# A nanobody variant series against a curlin-repeat protein

Target, a curlin associated repeat-containing protein from Rhodobacterales: MMRYLISFAVYAIAATPVLAQSNISEISQVSVGNSSLIDQTRAVSSEVSIDQIGRDNVADVADQGTNSFLIIEQSGTRQSALVQLDGSGNQGDVIQDGAGNTADISVVGTLNNFRLSQSAAELLIGSRGNTAALEQAGTGNTAFQTQLGADNAMLLSQNGADNYADLLQNGDRNSMQLEQSGDNNSAELKQFGSEATPIVVTQIGGMSVQITQTGE

Starting binder, a 123-residue nanobody (VHH): EVQLLESGGGLVQPGGSLRLSCAASGYTFRNHIMSWVRQAPGKGPEWVSGISSDGGDTYYADSVKGRFTISRDNSKNTLYLQMNSLRAEDTAVYYCARAFYFRPLGYFKILYRGQGTLVTVSS

The site lay mostly across the target's strands. At one end, the binder's N-terminus and CDR1 met target D39, V58, D60, S80, L82 and Q84. CDR3 extended from target L82 and D104, over an alanine-rich patch, to Q177, E179 and P198.

All structures and binding outcomes here were computed, not measured. Numbering is sequential along each chain and follows no antibody scheme. Each candidate carried one mutation and was ranked against the running best, initially the starting binder.

## CDR3 and the central strands

P104N replaced a CDR3 proline that rested against target S175. Predicted binding suffered greatly. No reliable pose was obtained, so the contacts could not explain the loss, although the loop may have depended on proline's rigidity in this sequence.

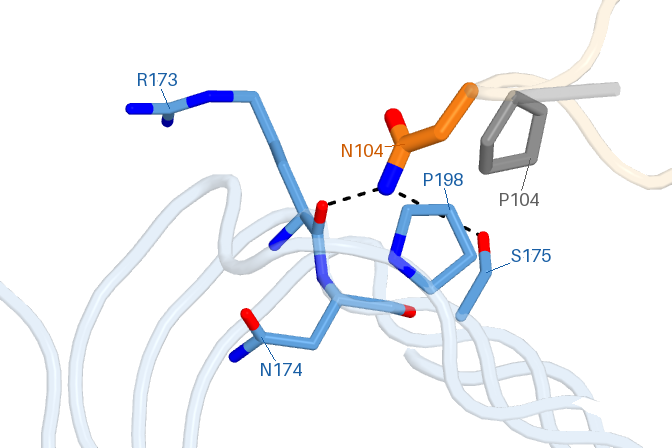
P104N near target R173, S175 and P198, with the old side chain in gray, the new one in orange and target residues in blue. Throughout, dashed lines are the polar contacts of just the one model drawn; the text goes by what most predictions agree on, which may be fewer bonds.

R98K altered a CDR3 arginine that lay against target L82, hydrogen-bonded to Q84 and formed a salt bridge with D104. The mutation was predicted to render the binder far less potent, and its placement was uncertain. Lysine kept the charge, suggesting that arginine's reach or branched guanidinium group also mattered.

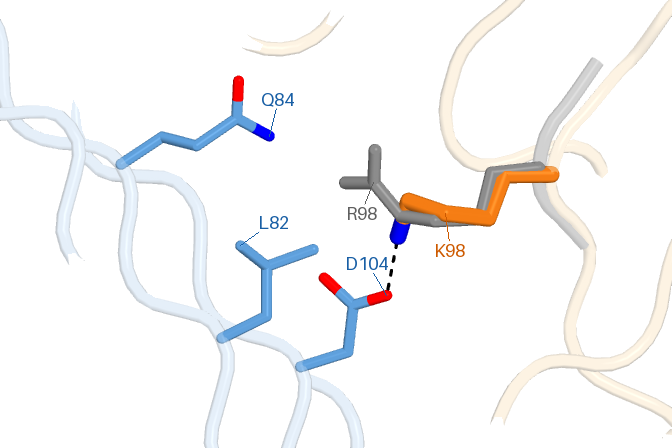
R98K beside target L82, Q84 and D104.

F100R put arginine in place of the CDR3 phenylalanine covering target T131, A132, A133 and A153. Modelled with the target, the variant was seemingly a much weaker binder. Its contacts could not be assigned, but burying a charge against this largely nonpolar patch would probably be costly.

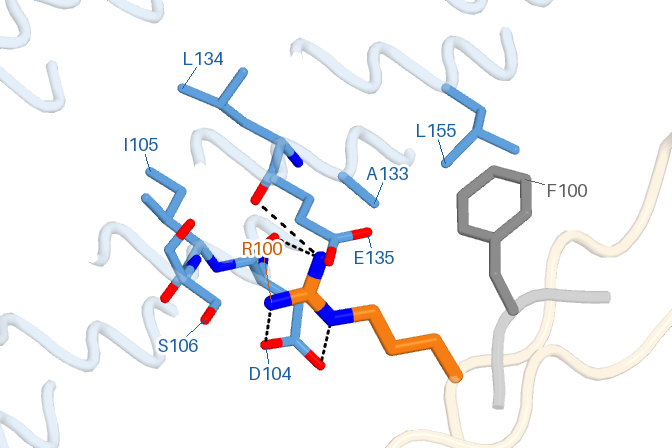
F100R with target D104, S106, A133, E135 and L155.

R98S shortened the arginine that engaged target L82, Q84 and D104. When it was modelled, the complex was strongly destabilized and had no well-defined arrangement. Serine, small and neutral, presumably supplied neither the packing nor the salt bridge.

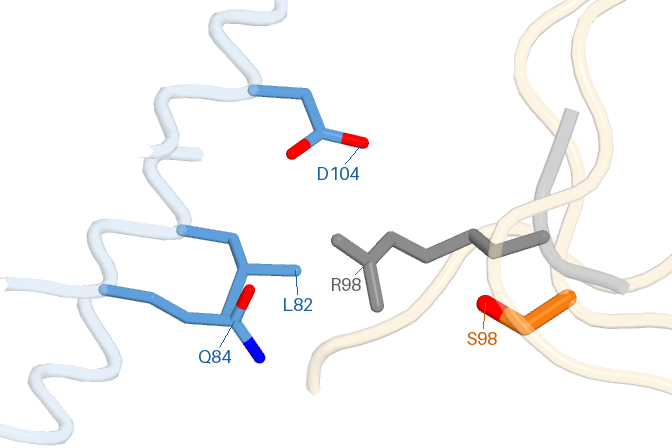
R98S beside target L82, Q84 and D104.

F100L substituted leucine for the ring over target T131, A132, A133 and A153. This form was predicted to perform far worse than the running best and could not be placed reliably. Hydrophobicity alone appeared insufficient, perhaps because a flat ring covered these small residues better.

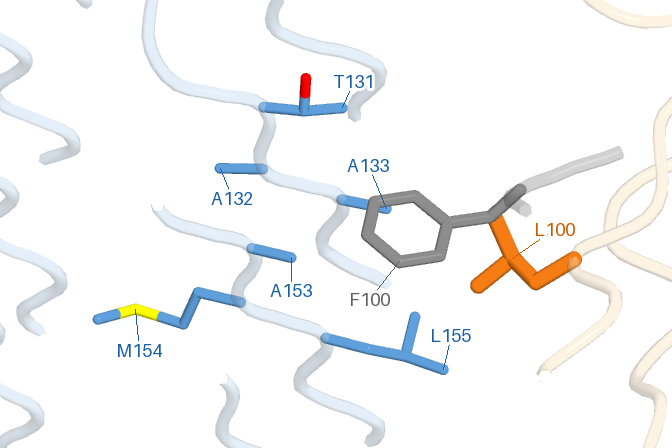
F100L laid onto the earlier design's pose, with target T131, A133, A153 and L155.

## The CDR1 contacts

T28K replaced a threonine that touched target V58 and hydrogen-bonded to D60 through both backbone and side chain. Carrying it, the binder was expected to attach much less firmly. No clear binding mode emerged. Although lysine complemented the aspartate's charge, it probably could not reproduce threonine's short-range hydrogen bond.

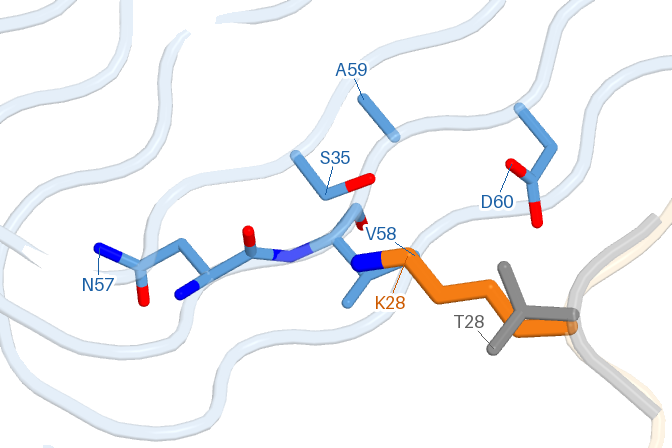
T28K laid onto the earlier design's pose, near target V58 and D60.

H32W enlarged a histidine that sat against target L82. Computed binding suffered severely, leaving the new contacts undetermined. The indole may have been too large for a spot where binder Y27 and R98 also converged on that leucine.

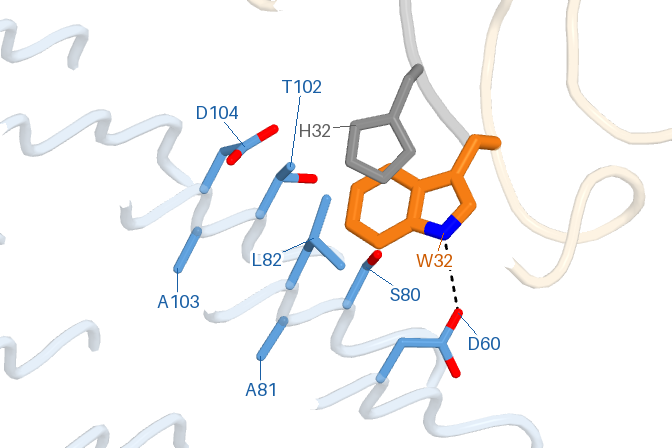
H32W among target D60, S80, L82 and D104.

## CDR3 and the edges of the site

L105V trimmed a leucine in contact with target P198. The mutation was predicted to leave the binder far less potent, with no dependable pose. The shorter, β-branched valine may have fallen short of the proline or distorted the loop.

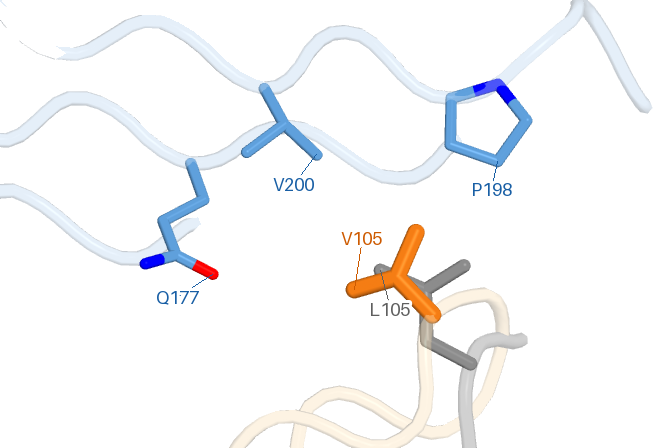
L105V near target Q177, P198 and V200.

Y112W replaced a tyrosine that only grazed target Q84. The modelled variant appeared to be a much weaker binder, and its position was unresolved. So slight an original contact explained little, although the larger ring may have crowded the base of CDR3.

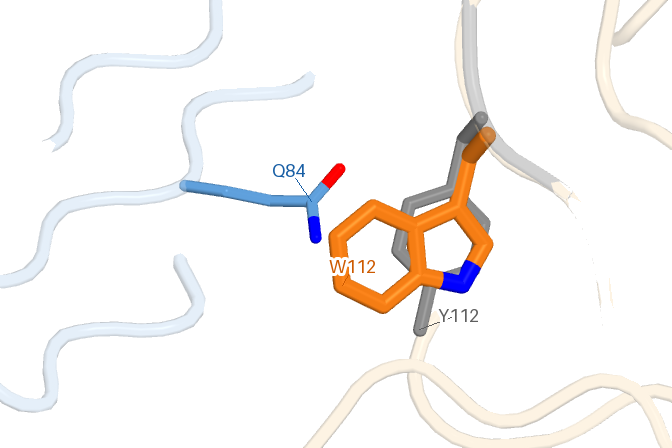
Y112W beside target Q84.

Y112Q exchanged the same tyrosine, marginally in touch with target Q84, for glutamine. The modelled complex was stabilized, and this candidate replaced the starting binder as the running best. Binder Q112 hydrogen-bonded to target Q84, while binder R98 lost its own bond to that residue. A slim, flexible amide may have suited this polar partner better than either ring.

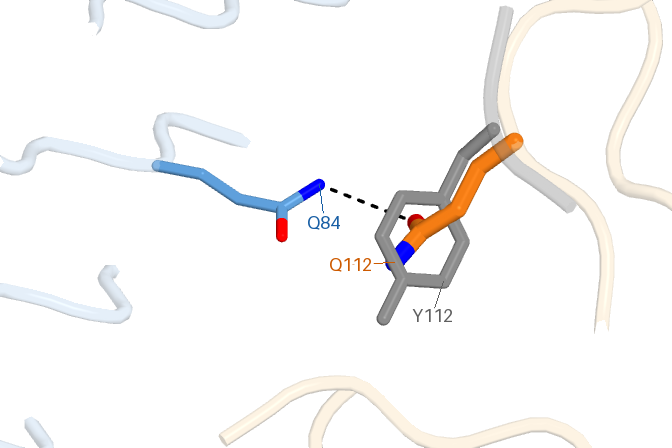
Y112Q beside target Q84.

F100Y added a hydroxyl to the ring lying on target T131, A132, A133 and A153. This form was predicted to perform far worse than the running best. No trustworthy contacts were obtained, but the hydroxyl may have lacked room or a hydrogen-bonding partner.

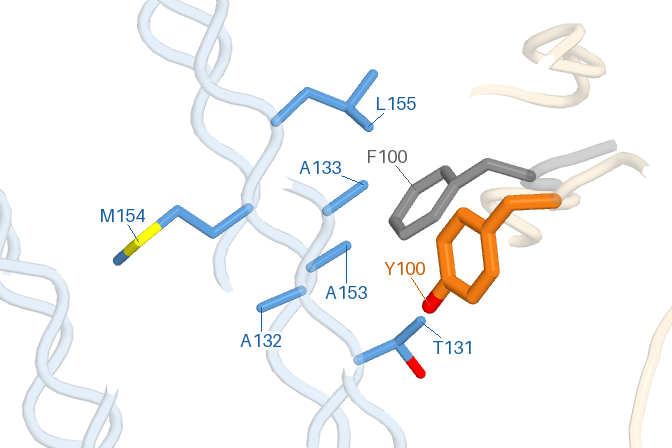
F100Y laid onto the earlier design's pose, with target T131, A133, A153 and L155.

R103P removed an arginine that formed a salt bridge with target D151. With proline there, the binder was expected to attach more firmly, and the mutation was carried forward alongside Y112Q. Binder P103 made no persistent target contact, so its contacts did not explain the gain. It may have stiffened CDR3 in a useful shape, outweighing the lost salt bridge.

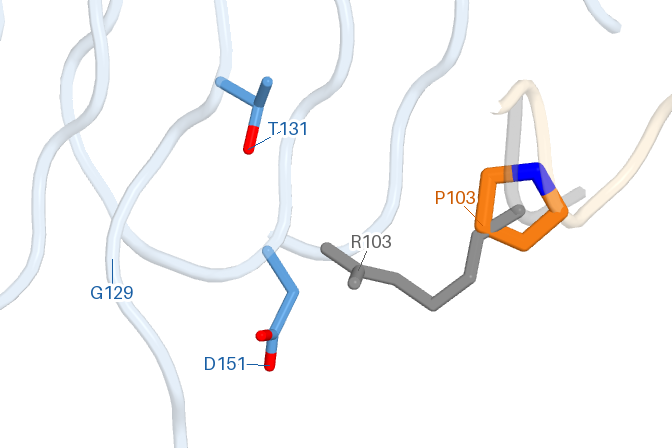
R103P near target G129, T131 and D151.

F100I replaced the phenylalanine that now covered target M154 as well as T131, A132, A133 and A153. Predicted binding suffered, and phenylalanine was retained. Isoleucine touched target T131 and L155 but none of the alanines. Together with the arginine, leucine and tyrosine variants, this suggested that the patch preferred a flat, wholly nonpolar side chain.

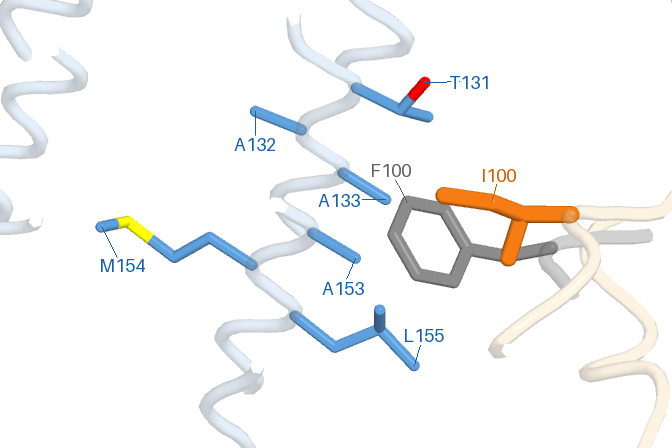
F100I with target T131, A132, A133, A153, M154 and L155.

## The middle of the CDR3 loop

F102Y modified a phenylalanine seated against target A153, L155 and Q177. It was predicted to render the binder far less potent, and no settled pose was found. As at binder position 100, burying a hydroxyl may have been unfavorable.

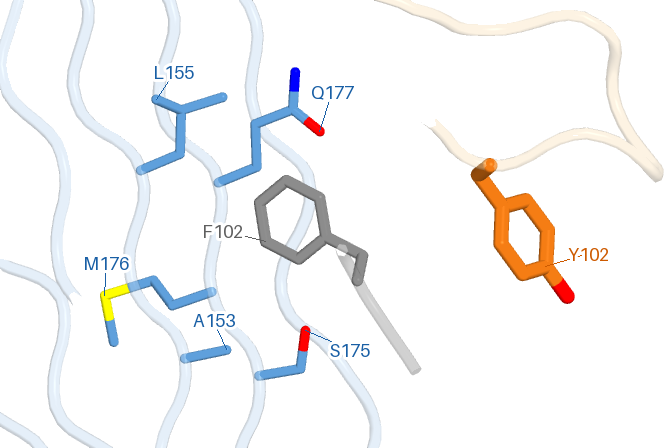
F102Y laid onto the earlier design's pose, with target A153, L155 and Q177.

P104N again replaced the proline against target S175, now in a binder containing Y112Q and R103P. The modelled variant was seemingly a stronger binder and became the running best. Binder N104 hydrogen-bonded to the backbone of target R173. The same mutation had ranked far worse in the starting sequence, so its effect depended on context. Binder P103 may have taken over the job of restraining the loop, although its role was not separated from that of Q112.

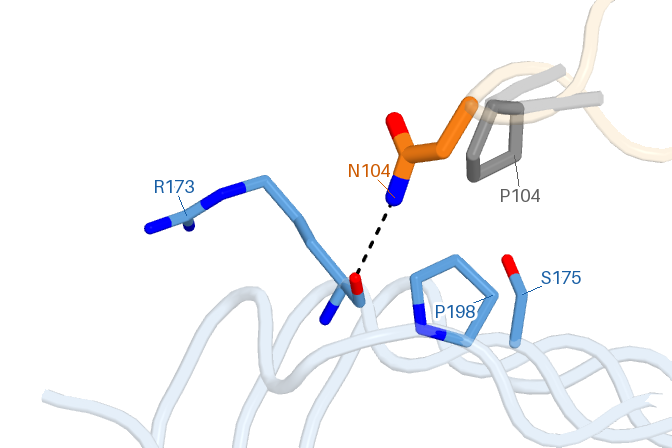
P104N near target R173, S175 and P198.

Y107T shortened a tyrosine that hydrogen-bonded to target Q177. When it was modelled, the stability of the complex was essentially unaffected, and tyrosine was kept. Threonine made no lasting target contact, and the salt bridge between binder K109 and target E179 also disappeared. These polar interactions therefore appeared to contribute little on balance.

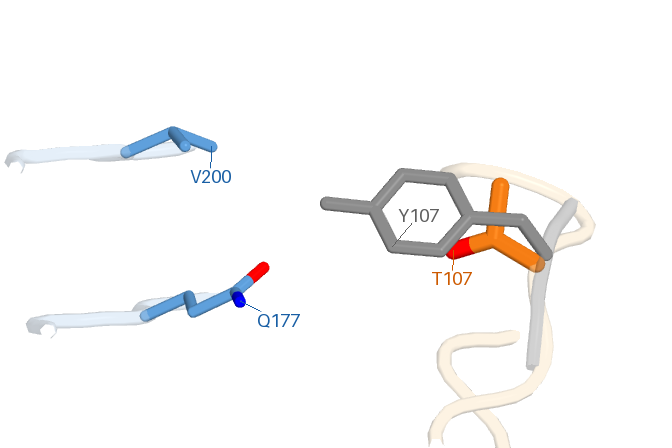
Y107T near target Q177 and V200.

F102Y was revisited with binder N104 in place and the phenylalanine now contacting target A153, L155, S175, M176 and Q177. This form was again predicted to perform far worse than the running best and could not be positioned with certainty. The loss in both backgrounds suggested a close fit with little tolerance for a hydroxyl.

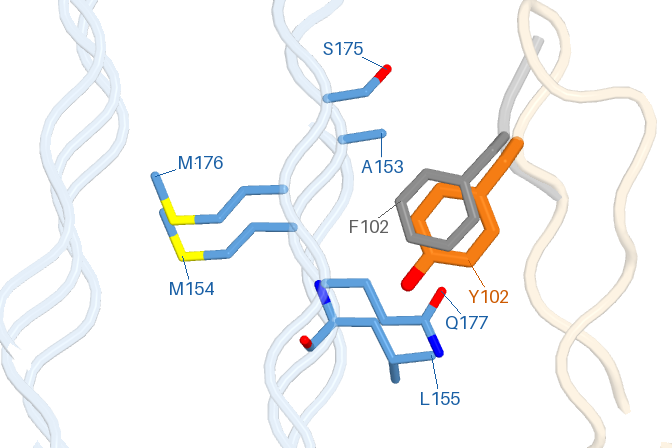
F102Y laid onto the earlier design's pose, with target A153, L155, S175, M176 and Q177.

## The start of CDR1

G26Y introduced a ring at a glycine that only brushed target L37. Carrying it, the binder was expected to attach much less firmly, and glycine was retained. The tyrosine scarcely reached target D60. Binder Y27 gained packing against target L37 and a backbone hydrogen bond to target D60, and binder T28 also came to rest against that aspartate. However, Y27 left target L82, and binder Q112 lost its hydrogen bond to target Q84. Glycine probably permitted a backbone shape that preserved these more useful contacts.

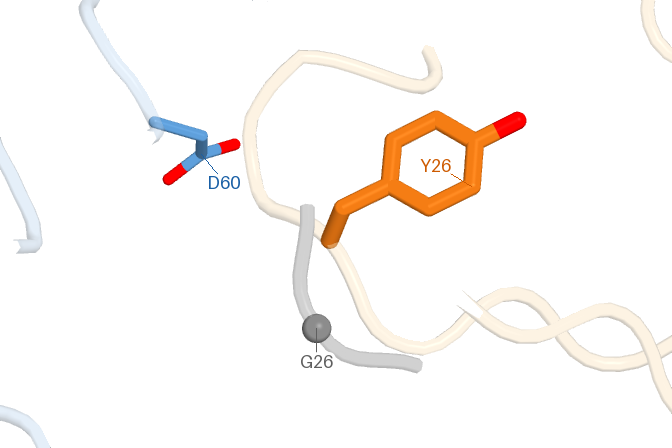
G26Y beside target D60.

## The interface as a whole

The top-ranked design combined Y112Q, R103P and P104N. It had a well-defined modelled interface and was predicted to bind far better than the starting binder.

Final sequence: EVQLLESGGGLVQPGGSLRLSCAASGYTFRNHIMSWVRQAPGKGPEWVSGISSDGGDTYYADSVKGRFTISRDNSKNTLYLQMNSLRAEDTAVYYCARAFYFPNLGYFKILQRGQGTLVTVSS

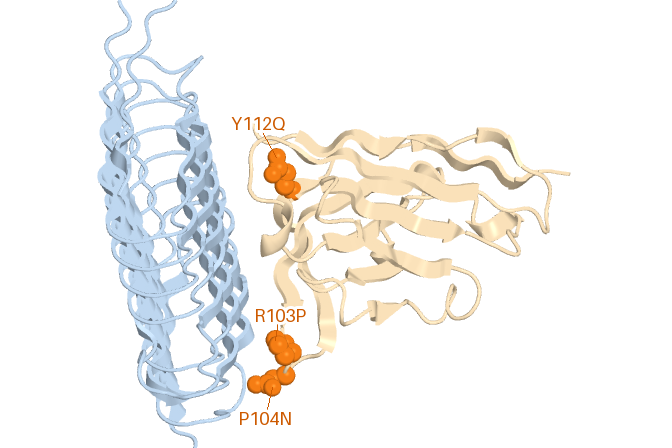
The final complex, with the target in pale blue, the binder in pale orange and the side chains that differ from the start as orange spheres.

The predictions favored a binder that laid plain aromatic rings across the target's strands: F100 over target T131, A132, A133 and A153, and F102 between target A153, L155 and Q177. Around these, they favored R98 paired with target D104, T28 hydrogen-bonded to target D60, the compact H32 against target L82, L105 reaching target P198, and glycine at binder position 26.

At the margins, amides were preferred: binder Q112 for target Q84 and, once P103 and Q112 were present, N104 for the backbone of target R173. The salt bridges to target D151 and E179 and the hydrogen bond from binder Y107 appeared dispensable.

In the binder, the predictions disfavored a hydroxyl on either phenylalanine, charged or aliphatic replacements for F100, shorter side chains at 98 and 105, and added bulk at 26, 28, 32 and 112.